# A minibinder against the sheet face of a DUF1828 domain

A tryptophan lies on a β-strand of the target, a DUF1828 domain-containing protein from unclassified Spirulinaceae, offering its broad indole ring to a 92-residue minibinder. The structures and binding effects described here all come from computation, not experiment.

Target sequence: MKRAELEALGRSLRRINPSLLRKPADVSTRIWYQGGEPYFDVFVDLKAGEIDWFQVTLRGRFLCWRRDGTGWQTGTTNELQTEVQVLYPASKTVTLDDTLDGQFVHCVQSLLATRADDPLLGRLAAFCTQAYLQVS

Starting binder: GYSEEEIEEVIDKLEEAIDKVEKEGKDYPSAVGDDIELYVIKQEDGIWVVRMFLDDKYSKSPLLELNFKEVRASSAEEAKEKAREMVKKYLN

The tryptophan is W32, and in the starting model binder residues I41, R51 and F53 rest against it. Binder R51 also forms a salt bridge with target D41, while binder R72 reaches the target's G35–P38 loop. The binder's second helix lies near target F43 and V94. Each variant is made from the best design so far, the incumbent, and compared with it.

## The second helix and its approach

L66M is computed to be neutral. The binder's leucine touches target F43 and makes a backbone hydrogen bond to K92. Methionine keeps F43 and reaches R30 and W53, but that bond disappears, as does the one from binder P62 to target R66. The longer, flexible side chain seems to exchange one set of contacts for another, and leucine stays.

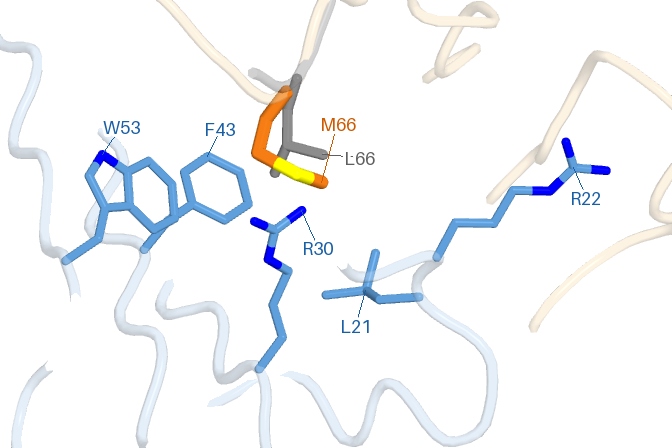
Binder substitution L66M near target R30, F43 and W53, with the old side chain in gray, the new one in orange and target residues in blue. The close-ups each come from a single predicted structure, whose polar contacts are dashed; the text follows the consensus of the predictions, so the two can differ.

For Y58I, in the binder loop before this helix, the computed effect is also neutral. Tyrosine only grazes target S91, whereas isoleucine packs against it. A nonpolar contact with a small polar residue probably offers little, and the starting design remains the incumbent.

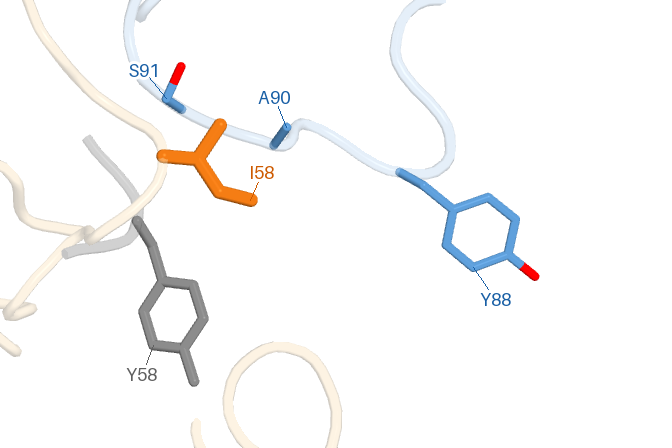
Binder Y58I beside target Y88, A90 and S91.

## The strands and the flanking helix

Q43R/N67R is computed to be favorable and becomes the incumbent. On the binder's second strand, arginine keeps the glutamine's hydrogen bond to target Q34 and adds bonds to the backbone of S12, Q34 and G35, despite the like charge of target R14 nearby. Its guanidinium group is well suited to backbone carbonyls. In the helix, binder R67 lies against target K92, which asparagine scarcely reached. Either substitution could supply the gain.

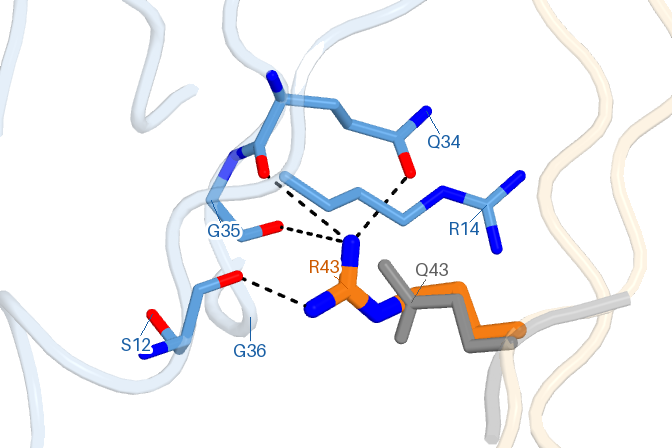
Binder Q43R among target S12, R14, Q34, G35 and G36.

The variant Y39F/E65L is computed to make no appreciable difference and is set aside. Without its hydroxyl, binder residue 39 loses a hydrogen bond to the backbone of target L20, but the ring keeps L20 and W32 and adds L21. Leucine at binder position 65 gives up both a salt bridge with target R30 and an unwelcome proximity to D45. Gains and losses may cancel at each site.

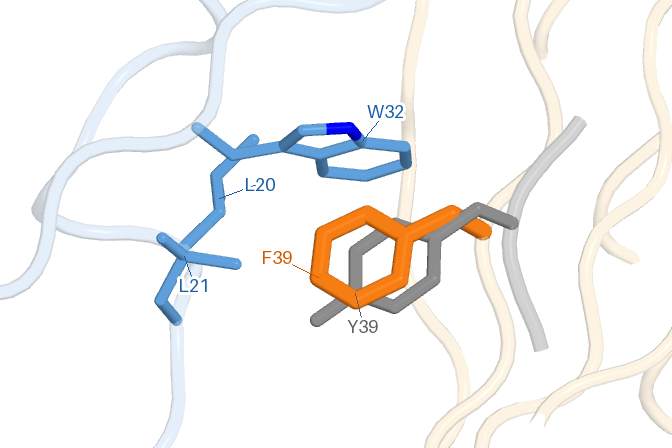
Binder Y39F with target L20, L21 and W32.

R43Q/E65I/R67N is computed to be neutral, leaving the incumbent in place. It reverses both arginine substitutions, thinning the hydrogen bonds around target Q34 and releasing K92. Binder I65 meanwhile trades the R30 salt bridge for packing on target Q55, F62 and V94. That nonpolar contact may compensate for the arginines, although the variant cannot separate these effects.

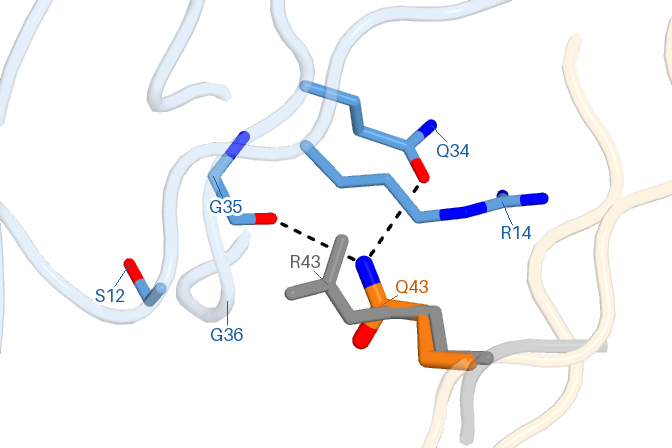
Binder R43Q near target S12, R14, Q34 and G35.

Together, I41V/L63K/E65K are computed to be unfavorable. Valine, one carbon shorter than isoleucine, no longer packs on target I16 and W32. Binder K63 abandons the leucine's contacts with target F62, C64, V94 and L96. Binder K65 pairs with target D45 and touches W53, but now faces the positive R30. Lost hydrophobic packing is a plausible cause, with no single substitution clearly responsible.

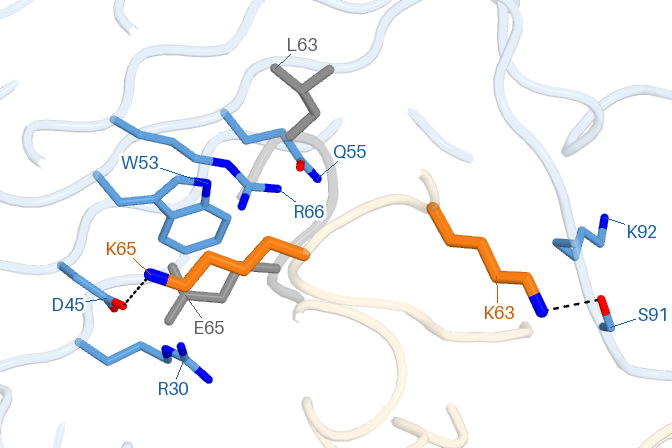
Binder L63K and E65K near target R30, D45, W53, Q55 and K92, with the old binder laid onto the new pose.

With L64P, the computed outcome is neutral. The binder's leucine lies against target K92, while proline settles on F62 and C64 and makes a backbone hydrogen bond to Q55. Proline often disrupts helices but is tolerated near their start, which may apply here. It is not carried forward.

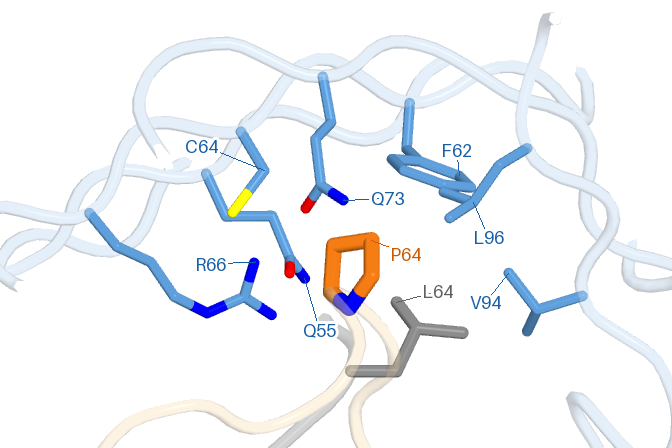
Binder L64P beside target Q55, F62 and C64.

P62T is likewise computed to be neutral, so the incumbent stands. Threonine keeps little of the proline's contact with target R66, and binder L63 slips off target F62. These contacts appear to contribute little in this pose.

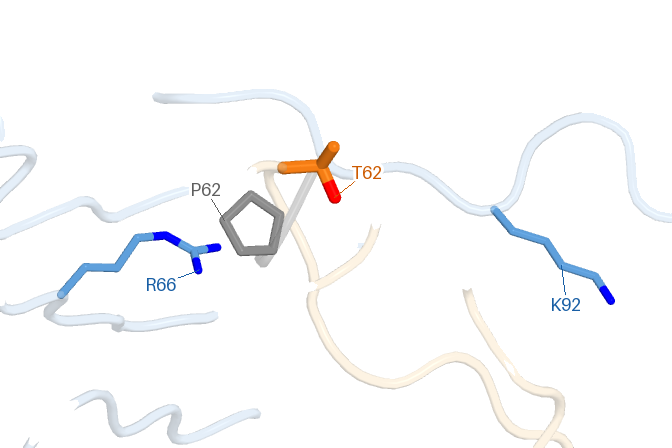
Binder P62T near target R66 and K92.

## Around W32 and the adjoining loops

R43P/R51Q is computed to be strongly unfavorable. No reliable binding arrangement emerges, so only the former contacts can guide an explanation. Proline cannot reproduce the hydrogen bonds of binder R43 around target Q34, and its missing amide hydrogen suits a strand poorly. Glutamine lacks the charge with which binder R51 pairs with target D41 while leaning on W32. Either loss could matter.

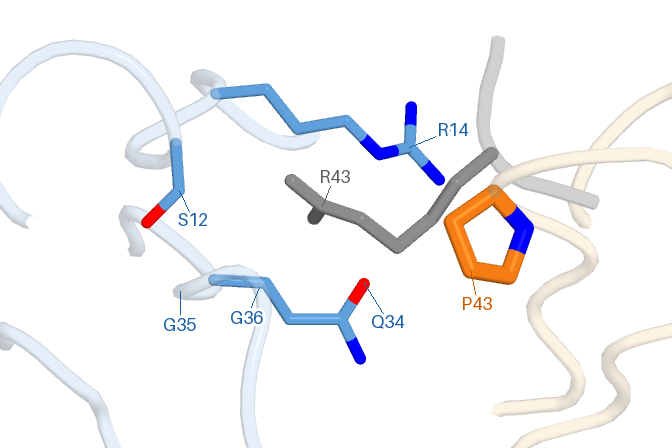
Binder R43P with target S12, R14, Q34 and G35.

For F53H/L66E/R72K, the computed effect is strongly unfavorable too, and the binder's placement is again uncertain. In the incumbent, binder F53 covers target W32 and F43, L66 touches target R30, F43 and W53, and R72 bonds to the backbone of target G35, G36 and E37. The variant makes the hydrophobic positions more polar and replaces the guanidinium with a less versatile amine. Their shares of the loss are unresolved.

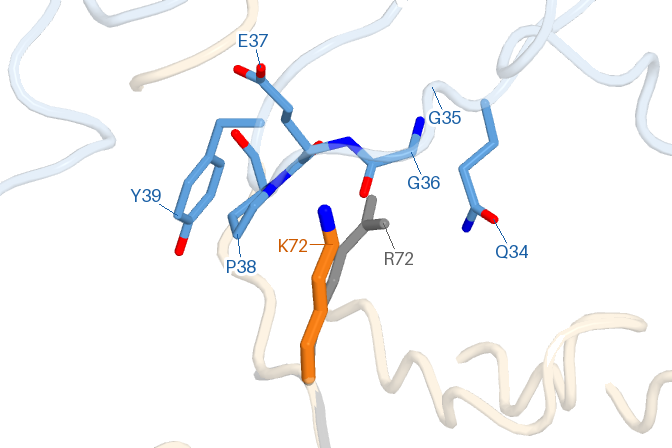
Binder R72K near target G35, G36, E37 and P38, with the variant laid onto the earlier design's pose.

Y39F/S59I/F68S is computed to be favorable, and all three substitutions pass into the incumbent. Binder F39 forgoes the hydroxyl's hydrogen bond and nestles among target I16, L20, L21 and W32, nonpolar surroundings suited to phenylalanine. Binder I59 gains a contact with target A90, while S68 surrenders the former ring's packing on target Y39 and F43. Since Y39F was part of a neutral variant earlier, it cannot simply be given the credit.

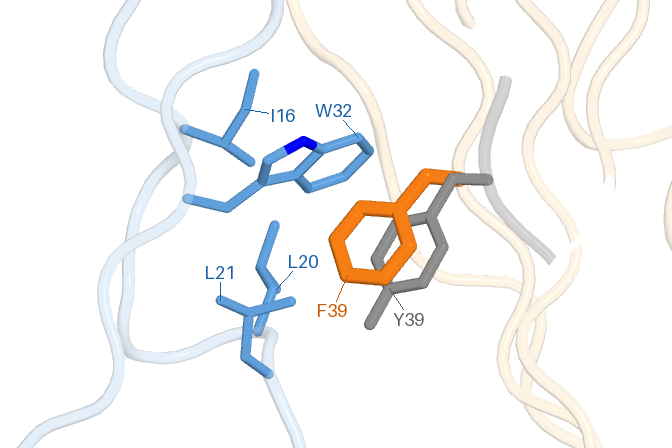
Binder Y39F among target I16, L20, L21 and W32.

The pair D35N/K42F is computed to be strongly unfavorable. Binder residue 35 has little contact with the target in either form. Binder K42, however, makes a backbone hydrogen bond to target R14, whereas F42 packs on P38 in a shifted pose. Binder E37 also loses its hold on target R22. The bulky ring may encourage a poorer placement, though its effect is not isolated.

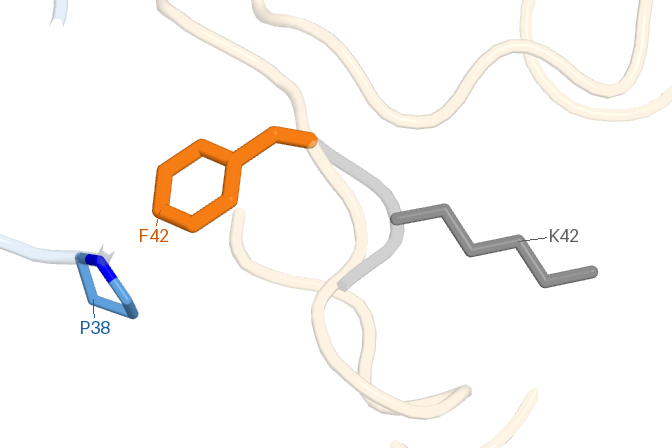
Binder K42F beside target P38, with the old binder laid onto the new pose.

## The first helix and the charged positions

On its own, K23E is computed to be favorable and gives a new incumbent. Neither lysine nor glutamate at this position in the binder's first helix touches the target steadily. Elsewhere, binder E70 gains target P38 and binder F39 loses target I16. These small changes do not explain the result, and an indirect effect of the charge reversal is only a possibility.

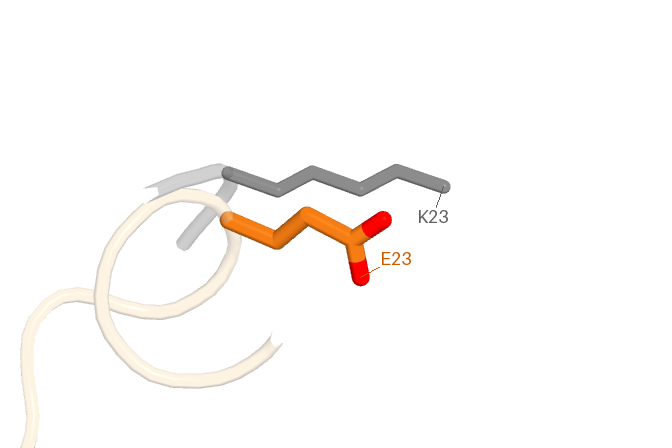
Binder K23E, with no target residue close enough to be drawn.

The single substitution R72Q is computed to be strongly unfavorable. Arginine on the binder's fourth strand bonds to the backbone of target G35, G36 and E37 and lies against E37 and P38. The shorter, uncharged glutamine hardly reaches this loop, and binder R43 also loses its bonds to target S12 and Q34. R72 thus appears to anchor the loop and steady neighboring contacts. The earlier result with lysine fits this reading.

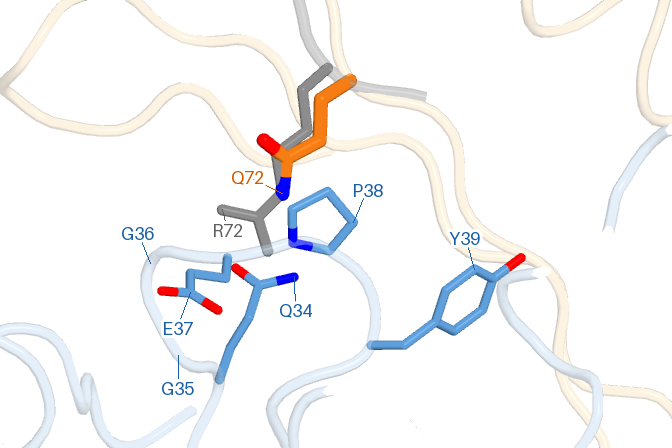
Binder R72Q at the target loop of G35, G36, E37 and P38.

D27P/R51H is computed to be strongly unfavorable, with no dependable model of the complex. Proline removes the charge that pairs binder D27 with target R14. Histidine, short and mostly uncharged, is a poor stand-in for binder R51 between target W32 and D41. Both variants that replace R51 fare badly, which suggests that it matters, but each carries another substitution.

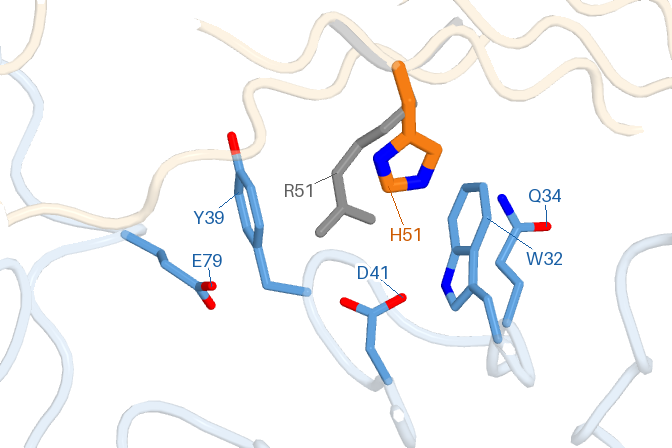
Binder R51H near target W32, Q34 and D41, with the variant laid onto the earlier design's pose.

## The F43 patch and the L20 rim

In the case of L66E/S68Y, the computed effect is strongly unfavorable. Binder L66 touches target E79 in the incumbent, while glutamate lies on F43 and forms a salt bridge with R30. Binder Y68 packs on target Y39, D41 and F43 and hydrogen-bonds to D41 and K92, far exceeding the serine's reach. Yet binder I41 loses target I16, and binder E65 approaches the like charge of target D45. Burying a carboxylate against F43 may cost more than the new bonds return, consistent with the other L66E variant, though neither isolates it.

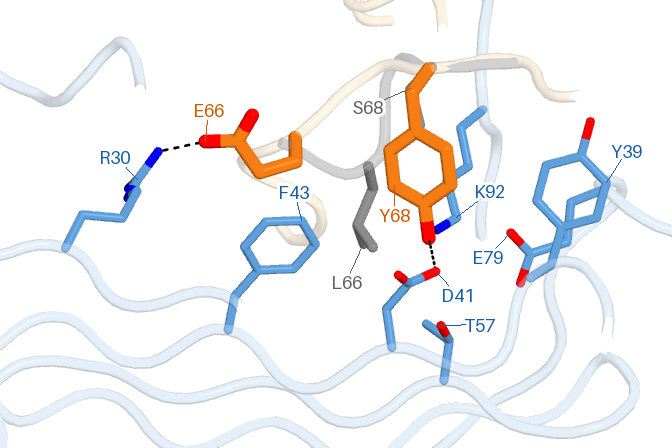
Binder L66E and S68Y near target R30, Y39, D41, F43 and K92, with the old binder laid onto the new pose.

P29S/L63E is computed to be favorable and takes over as incumbent. Serine on the binder's first strand keeps the proline's contact with target L20 and adds a hydrogen bond to its backbone. Binder E63 largely lets go of target V94. The pose shifts, bringing binder K57 onto target R22, Y58 onto target P24 and R51 onto target Y39. The gain may come from the new bond or this rearrangement. Position 63 evidently need not stay hydrophobic, which cautions against blaming L63K for the earlier loss.

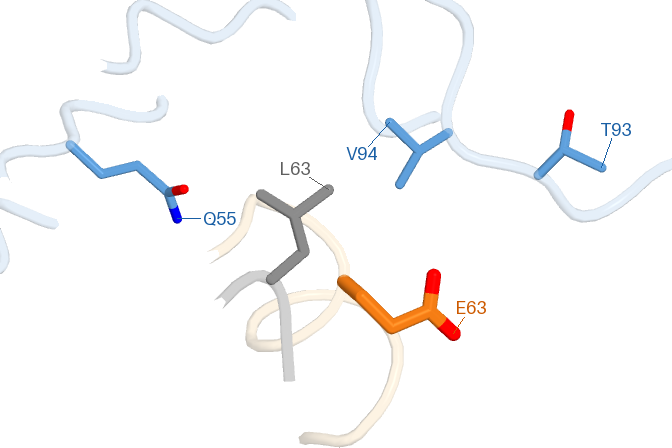
Binder L63E near target Q55, T93 and V94.

A31V/F39P/Y90A is computed to be unfavorable and is not kept. Binder V31 gains packing on target R22, and position 90 has little contact before or after. Proline at binder position 39 retains target W32 but loses L20 and L21. The pose moves again, undoing the recent contacts of binder R51, K57 and Y58. Losing the aromatic ring and putting proline in a strand are plausible costs, though the companion substitutions may contribute.

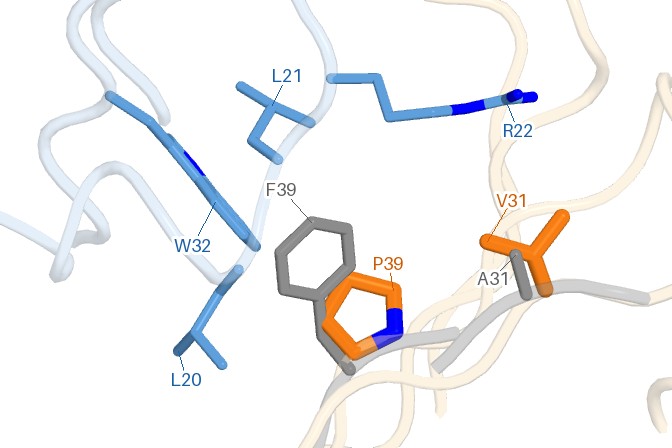
Binder F39P and A31V with target L20, L21, R22 and W32.

## What the target asks of a binder

The best design carries K23E, P29S, Y39F, Q43R, S59I, L63E, N67R and F68S. It is computed to be far more favorable than the start, and its interface is predicted with confidence.

Final binder: GYSEEEIEEVIDKLEEAIDKVEEEGKDYSSAVGDDIELFVIKREDGIWVVRMFLDDKYIKSPELELRSKEVRASSAEEAKEKAREMVKKYLN

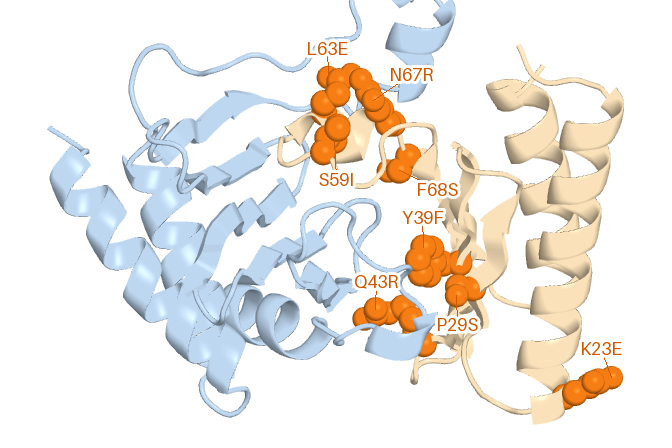
The whole final complex, with the target in pale blue, the binder in pale orange and side chains that differ from the start as orange spheres.

The predictions favor a nonpolar cover for target W32: an aromatic ring at binder position 39 that also reaches L20 and L21, isoleucine at 41, and phenylalanine at 53 extending to F43. Around this core they favor arginine at binder position 72 for the target's G35–P38 loop, the best-supported individual requirement. Arginine at 51, pairing with target D41, and at 43, bonding around Q34, has support only from combined substitutions. At the rim, the best model has binder D27 paired with target R14, S29 bonded to the L20 backbone and K60 among target D26, D45 and D52. Glutamate is favored at binder position 23 without any direct contact.

The binder's second helix accepts more variety and changes partners between models, although leucine or methionine at 66 fares better than the glutamate variants. The predictions argue against shortening R72 and, less directly, against proline at 39 or 43, a bulky ring at 42, and smaller or more polar residues over W32. They favor preserving the core and its polar anchors over simply adding contacts.